Student: What is the target, and where does the antibody sit on it?

Tutor: It is a protein containing the N-terminal domain of a PadR transcription regulator. The modelled site is a helical surface together with neighbouring strands.

Student: Here is the target sequence: MNTDNAKSQMRKGMLEYCVLLLLSRQASYATDIIAQLKEAELIVVEGTLYPLLSRLKKDGLLSYQWQESTQGPPRKYYELTEDGRTALQELNSAWAQLTRTVDLLKQNQV

And here is the starting antibody Fv: VH: QVQLVQSGAEVKKPGASVKVSCKASGYTFTNFFMHWVRQAPGQGLEWMGYILIALDETKYNEKFKGKATMTSDTSASTAYMELSSLRSDDTAVYYCAREPYKESDPLDYWGQGTTVTVSS VL: DIVMTQSPSTLSASVGDRVTITCKASQSISNQLAWYQQKPGKAPKLLISDASTLQSGVPSRFSGSGSGTEFTLTISSLQPDDFATYFCQQYKSLPWTFGQGTKLEIK

The predicted pose of the binder on its target:
């Protein structure tokens, strides 16, 4: 098994969940989302994040408002919708179950 | 300059298939959604679906699931839409139109349209 | 599906007139509404995004307003080039839907 590839697949599978988690705490610009993910040791580039944000908005899980900027044109300020918060609760439950399963399996290792 | 150039008009018999192409130039193809919109003769505009080029993901209007198949070829900067099992009520002009990821969500540039005529 | 209803269906006006076209959404779409102009045999052209943001290259006589469920497109002084069909479109939720169109004709 290529462990670098396995790590990459794990991170990609979690990116959507991490974005919802960040937006549940506060509405944010995409650049703030990138910075916060970097602080949590998950590096993501604009070429990956922006398509994901656009898809999440189309899915009805987030929305945006244009916000004035002193440094240039208005920027999208993303926030969760009601459906986004509902989806996050379902993902929280799924993650808790997955974590419990993995922990139980680890306990059986010598 | 941004251009979306579509394939030429098609005349088909009922039951046939048609594949419409939309070649993009003047911008980075993978930075945009490509949408397809149809306009039946004398009618308004109807959204058919999109392909999210960067992630190779599609979303269809339920009305066109099973009818339309949207694909892309990033090496050719070209999007495709195939219509299967054509019927006379599939006669329309079919447009490709792009949507940016980072900026406005509406369809900022449109292809010239491809007329598909289905007649027996 | 969000139904977009335009009024009027046909509008007759003279060069120099101020015209207003209305678009109503069946539920709130916030400001996620676009206006398009379509001339016969041509593709639609984007005029306004986010209800009120004028696209680059679009004459300043075009303006948009509204939020929630009711929106307007205004042409302050009609020019010969403005006789066309106008469509509104919501992009709040899938499926994206268009109004049925308003045909603007010379009086």
């Amino acid at each position: 098994m290529n462990t670098d590839n396995a790590k990459s697949q794990m991170r990609k599978g979690m990116l959507e969940y991490c974005v919802l988690l960040l937006l549940s705490r506060q509405a944010s610009y995409a650049t703030d989302i990138i910075a916060q993910l970097k602080e949590a040791e998950l590096i993501v580039v604009e070429g990956t994040l922006y398509p994901l944000l656009s898809r999440l908005k189309k899915d009805g899980l987030l929305s945006y408002q244009w916000q004035e900027s002193t440094q240039g044109p208005p920027r999208k300020y993303y926030e969760l919708t009601e459906d986004g918060r509902t989806a996050l609760q379902e993902l929280n439950s799924a993650w808790a179950q997955l974590t419990r399963t993995v922990d139980l399996l680890k306990q059986n290792q010598v | 300059q941004v251009q979306l150039v579509q394939s030429g008009a098609e005349v088909k018999k009922p039951g046939a298939s048609v594949k419409v192409s939309c070649k993009a130039s003047g911008y980075t193809f993978t930075n945009f959604f490509m949408h397809w919109v149809r306009q039946a003769p004398g009618q308004g505009l109807e959204w058919m679906g999109y392909i999210l080029i960067a992630l190779d993901e599609t979303k269809y209007n339920e009305k066109f699931k099973g009818k339309a198949t949207m694909t892309s070829d990033t090496s050719a900067s070209t999007a495709y839409m195939e219509l299967s099992s054509l019927r006379s009520d599939d006669t329309a002009v079919y447009y490709c139109a792009r949507e940016p990821y980072k900026e406005s969500d509406p369809l900022d540039y449109w292809g010239q349209g491809t007329t598909v005529t289905v007649s027996s | 599906d969000i139904v977009m209803t335009q009024s009027p269906s046909t509008l007759s006006a003279s060069v120099g007139d101020r015209v207003t076209i209305t678009c109503k959404a069946s539920q709130s779409i916030s400001n996620q509404l676009a206006w398009y102009q379509q001339k016969p045999g041509k593709a639609p052209k984007l005029l306004i995004s986010d209800a009120s943001t004028l696209q680059s290259g679009v004459p300043s006589r075009f303006s948009g307003s509204g939020s929630g469920t009711e929106f307007t497109l205004t042409i302050s002084s009609l020019q010969p080039d403005d006789f066309a069909t106008y469509f509104c479109q919501q992009y709040k939720s899938l499926p994206w839907t268009f109004g049925q169109g308003t045909k603007l004709e010379i009086k």

Tutor: Numbering is sequential along each chain. H: and L: mark the antibody's heavy and light chains, and residues without a prefix are the target's. All structures and outcomes here are computed predictions, untested by experiment.

Student: H:K102, in CDR-H3, forms a salt bridge with E46 and rests against Y50. What does H:K102H do?

Tutor: It is predicted to bind worse, and no reliable pose emerges. Histidine is shorter and mostly uncharged, so it probably cannot maintain the pairing with E46.

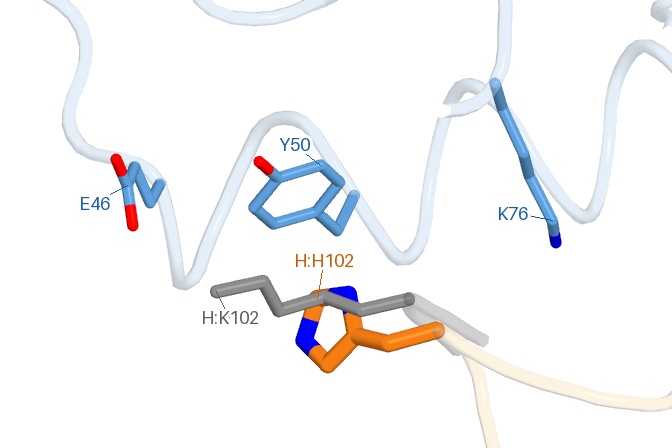
H:K102H is shown with the old side chain in gray, the new one in orange, and target residues E46, Y50 and K76 in blue. Throughout, dashed lines are the polar contacts of just the one model drawn; the text counts only contacts that most of the models share.

Student: In CDR-H2, H:E57 makes a salt bridge with R55. How does H:E57W fare?

Tutor: That is a predicted loss, with the antibody's placement left uncertain. A likely cause is trading the arginine's charge partner for a bulky neutral ring.

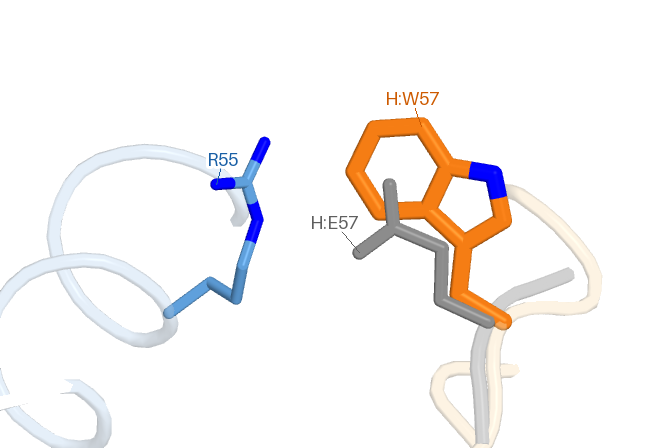
H:E57W is overlaid on the earlier design's pose, beside R55.

Student: H:Y50, in the same loop, lies against K58. What about H:Y50D?

Tutor: The score is about level, so the starting design stays. The aspartate forms salt bridges with R55 and K58. Elsewhere, H:K59 pairs with D59, H:E57 adds a backbone hydrogen bond to R55, and H:F33 exchanges its K58 contact for P51. The new polar contacts may only offset the lost aromatic packing.

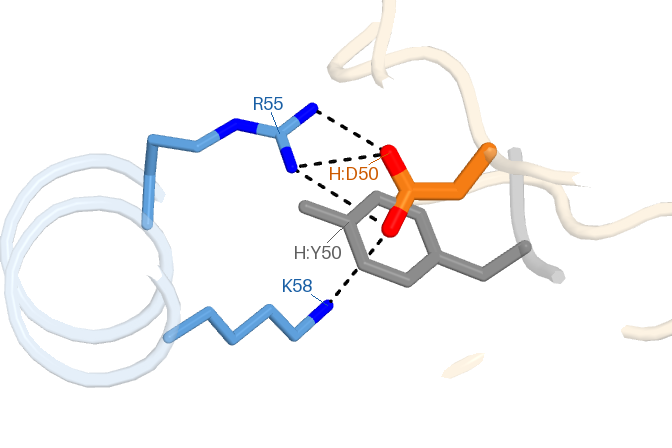
H:Y50D is shown with R55 and K58.

Student: L:D50, in CDR-L2, touches W66 and hydrogen-bonds to it. What happens with L:D50K?

Tutor: It is inferior by the score and has no dependable pose. Lysine cannot accept a hydrogen bond as aspartate does, and its charge may be unwelcome at this lysine-rich site.

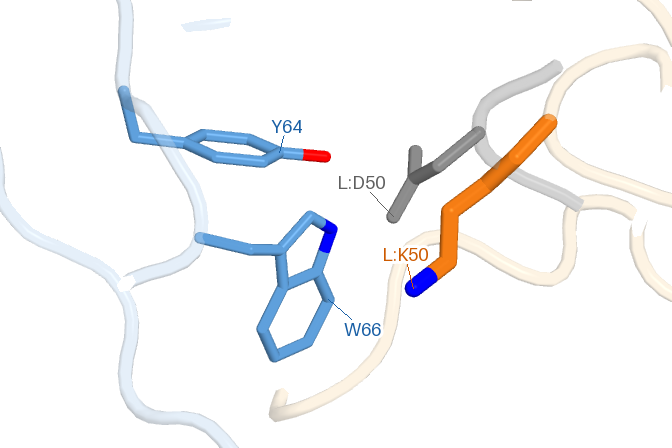
L:D50K appears with Y64 and W66.

Student: Back at H:K102, with its contacts to E46 and Y50, what does H:K102I give?

Tutor: A predicted loss, without a trustworthy structure. Isoleucine is hydrophobic but cannot pair with E46. Together with the histidine result, this suggests that lysine's charge and reach matter.

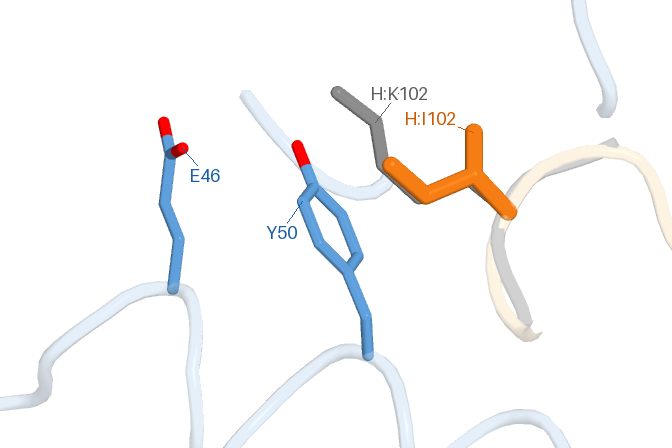
H:K102I is drawn with E46 and Y50.

Student: L:S30, in CDR-L1, only grazes Q65. How does L:S30G compare?

Tutor: The prediction is essentially unchanged, and the mutation is not kept. Glycine makes no lasting target contact, and the serine's side chain apparently contributes little.

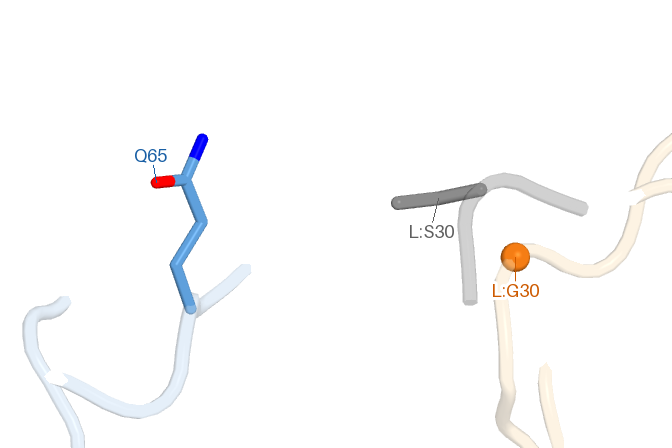
L:S30G is shown near Q65.

Student: L:Y91, in CDR-L3, has a backbone hydrogen bond to K57. What comes of L:Y91F?

Tutor: A predicted gain, making this the best design so far. Phenylalanine lacks only the hydroxyl, and the backbone bond persists, so the contacts do not explain the improvement.

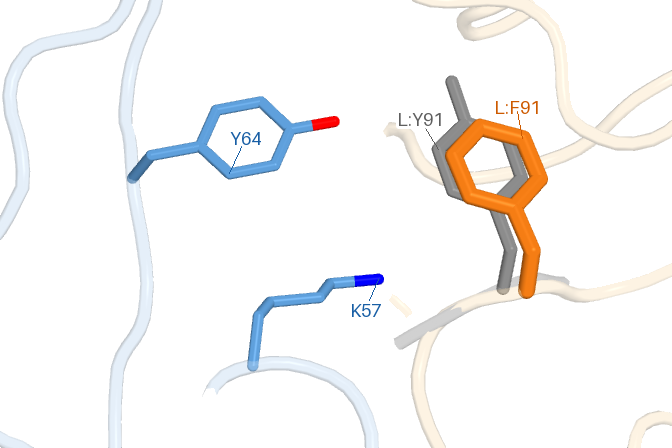
L:Y91F appears with K57 and Y64.

Student: In that design, H:L55 of CDR-H2 just brushes K12. What does H:L55G do?

Tutor: It is predicted to bind worse. Glycine has no steady contact and H:L52 comes away from R55, although H:K59 pairs with D59, L:Q32 meets Y64 and L:D50 packs against W66. Perhaps the leucine helps hold the loop in shape.

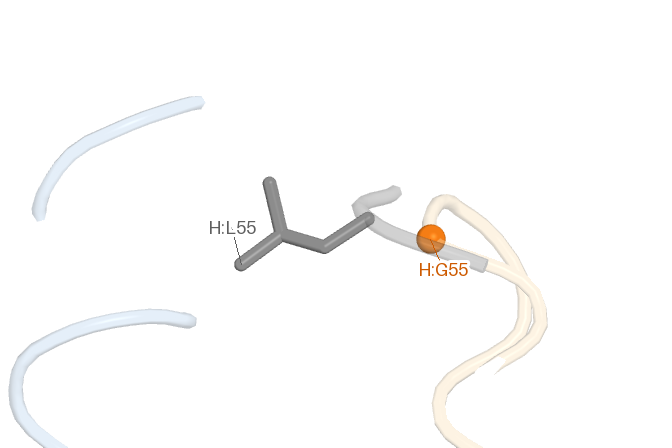
H:L55G is shown with no target residue near enough to draw.

Student: L:L94, in CDR-L3, sits against K58. And if the step is L:L94D?

Tutor: The variant is inferior by the score. Aspartate hardly reaches K58, and L:W96 loses its contact with that lysine too, while H:E57 gains packing against R55. This position seems to suit a hydrophobic group along the lysine's carbon chain more than an opposite charge.

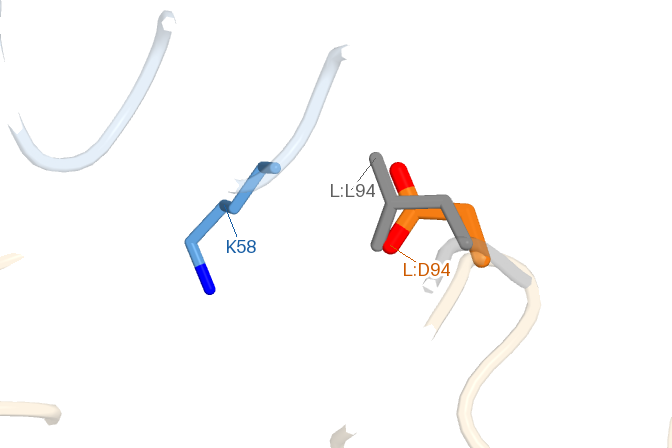
L:L94D is drawn with K58.

Student: H:E99, in CDR-H3, forms a salt bridge with K58. What is the result of H:E99W?

Tutor: A large predicted loss, with no convincing pose. Tryptophan removes the charge partner of K58 and probably crowds the residues around it.

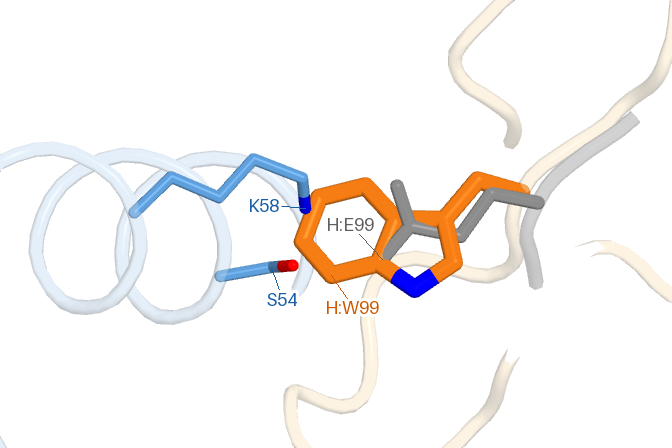
H:E99W is laid onto the earlier design's pose, with S54 and K58.

Student: H:Y50 also lies against K58. How does H:Y50R turn out?

Tutor: It is predicted to bind far worse, and the complex cannot be modelled reliably. Since tyrosine and aspartate are both tolerated, the likely trouble is a positive charge facing R55 and K58.

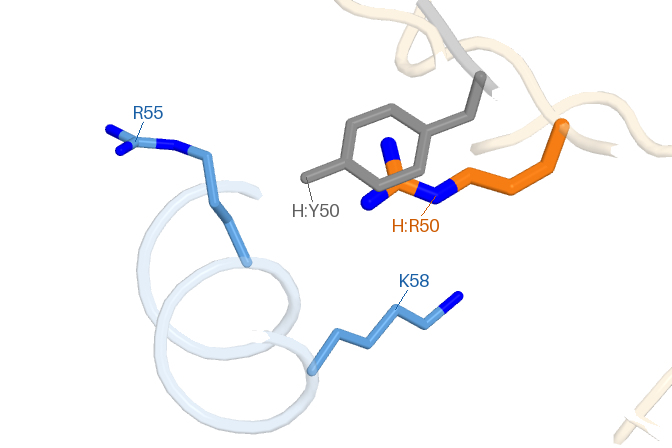
H:Y50R appears with R55 and K58.

Student: H:P106, in CDR-H3, has no consistent contact with the target. What about H:P106A?

Tutor: It is superior by the score and joins L:Y91F in the best design so far. Alanine makes no steady contact either, but its neighbour H:D105 gains salt bridges with K57 and K76 and a hydrogen bond to Y64, while H:S104 leaves W66. Removing proline's backbone constraint may let the loop present that aspartate to the target.

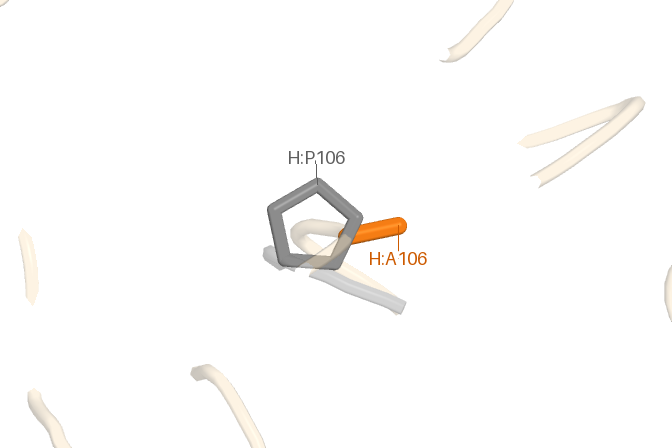
H:P106A is shown with no target residue within drawing range.

Student: So H:D105 now pairs with K57 and K76, and both touches and hydrogen-bonds to Y64. What does H:D105I do?

Tutor: It brings a large predicted loss and leaves the pose unresolved. Isoleucine's side chain can make neither the salt bridges nor the hydrogen bond, which plausibly accounts for the drop.

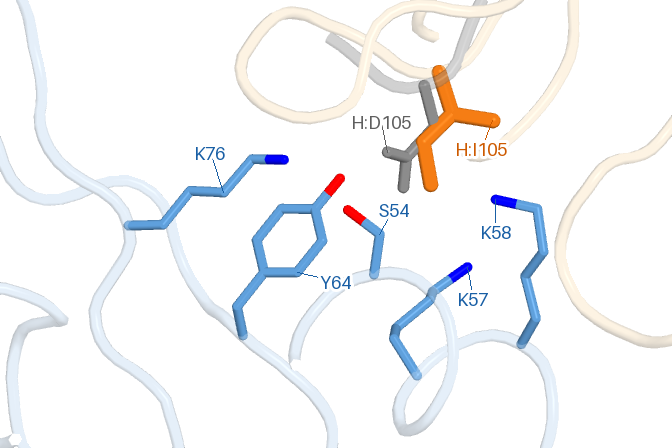
H:D105I is drawn among S54, K57, K58, Y64 and K76.

Student: With H:P106A in place, H:Y50 still rests on K58. How does H:Y50R fare in this background?

Tutor: It is far inferior by the score, again without a reliable pose. The altered CDR-H3 does not appear to relieve the presumed charge repulsion.

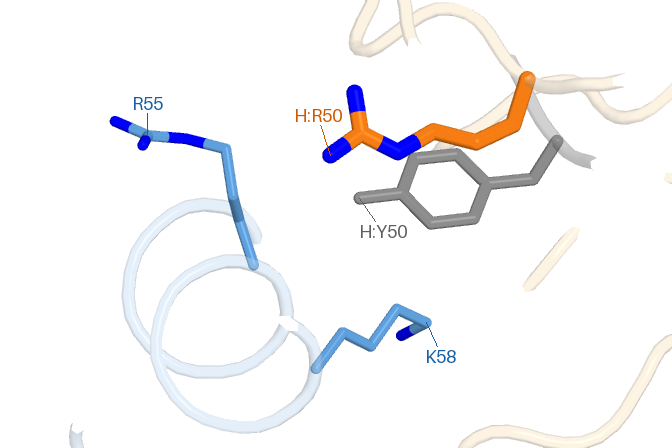
H:Y50R is shown beside R55 and K58.

Student: And H:E99W in this background, where the glutamate still pairs with K58?

Tutor: Again it is predicted to bind far worse, with no settled placement. The contacts made by H:D105 seem unable to substitute for that salt bridge, or to make room for the ring.

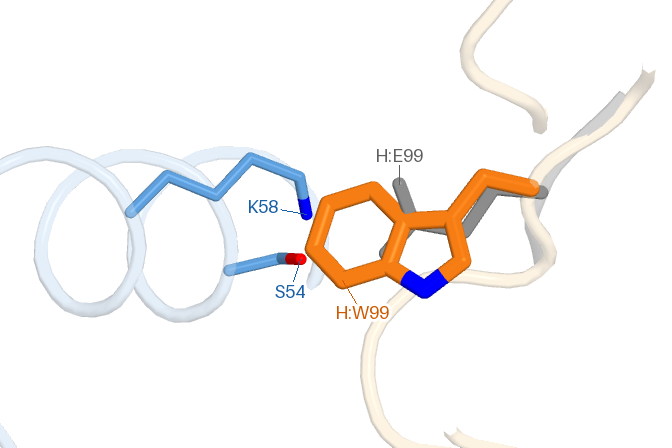
H:E99W is superimposed on the earlier design's pose, near S54 and K58.

Student: Returning to H:D105 and its partners K57, Y64 and K76, what does H:D105E give?

Tutor: A predicted gain, carried forward in the best design so far. Glutamate keeps the K57 salt bridge and both interactions with Y64, pairs with K58 in place of K76, and adds packing against K57. Its extra methylene probably lets the same charge reach a more favorable spot.

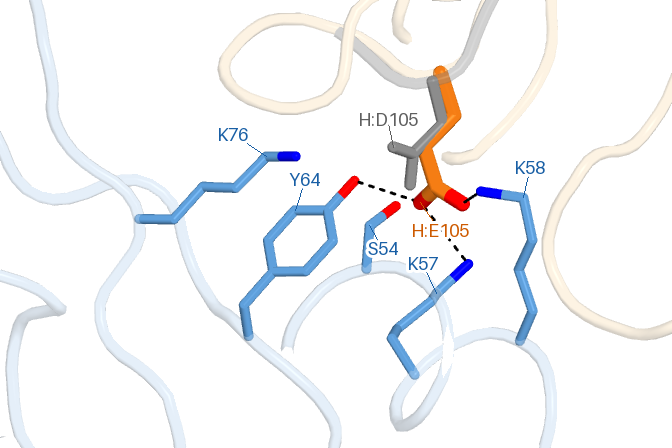
H:D105E appears among S54, K57, K58, Y64 and K76.

Student: With H:E105 engaging K57, K58 and Y64, what follows from H:E105R?

Tutor: The predicted loss is large, and no pose can be trusted. Reversing the charge likely turns attraction to the two lysines into repulsion.

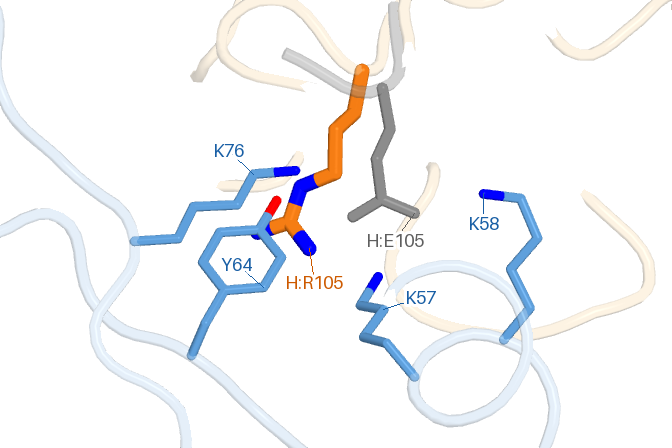
H:E105R is overlaid on the earlier design's pose, with K57, K58, Y64 and K76.

Student: L:K92, in CDR-L3, makes only glancing contact with K57. What does the step L:K92T change?

Tutor: It is roughly a tie by the score, so lysine stays. Threonine also just skims K57, suggesting that this side chain matters little to the interface.

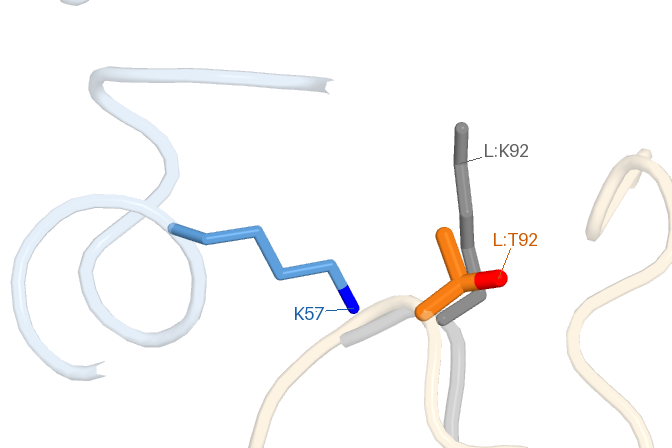
L:K92T is drawn with K57.

Student: Which design ranks highest overall?

Tutor: The one combining L:Y91F, H:P106A and H:D105E. It is predicted to bind far better than the start, and its interface is modelled with confidence.

Its sequence is: VH: QVQLVQSGAEVKKPGASVKVSCKASGYTFTNFFMHWVRQAPGQGLEWMGYILIALDETKYNEKFKGKATMTSDTSASTAYMELSSLRSDDTAVYYCAREPYKESEALDYWGQGTTVTVSS VL: DIVMTQSPSTLSASVGDRVTITCKASQSISNQLAWYQQKPGKAPKLLISDASTLQSGVPSRFSGSGSGTEFTLTISSLQPDDFATYFCQQFKSLPWTFGQGTKLEIK

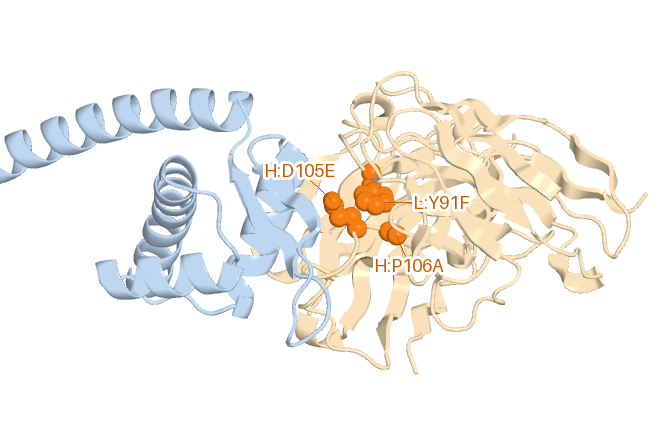
The whole final complex is shown with the target in pale blue, the binder in pale orange, and the side chains that differ from the start as orange spheres.

Student: What does this target want from a binder?

Tutor: The predictions favor acidic side chains facing its basic helical patch: H:E57 for R55, H:E99 for K58, and H:E105 for K57 and K58, with a hydrogen bond to Y64. At H:105, glutamate outranks aspartate, and next door at H:106, alanine outranks proline. The acidic E46 calls for the opposite, a long positive side chain such as H:K102.

They also favor hydrophobic packing around those charges. H:F33, H:Y50, L:L94 and L:W96 surround K58, while H:L52, H:A54, H:L55 and H:Y101 cover P51 in the final model. K57 makes hydrogen bonds with L:Q32 and the backbone of L:F91, where phenylalanine is preferred to tyrosine for reasons that remain unclear.

The predictions argue against positive charge at H:50, H:105 or L:50, against replacing salt-bridging residues with neutral ones, and against glycine at H:55. Nor is an acid near a lysine automatically a predicted gain: aspartate only breaks even at H:50 and does worse than leucine at L:94.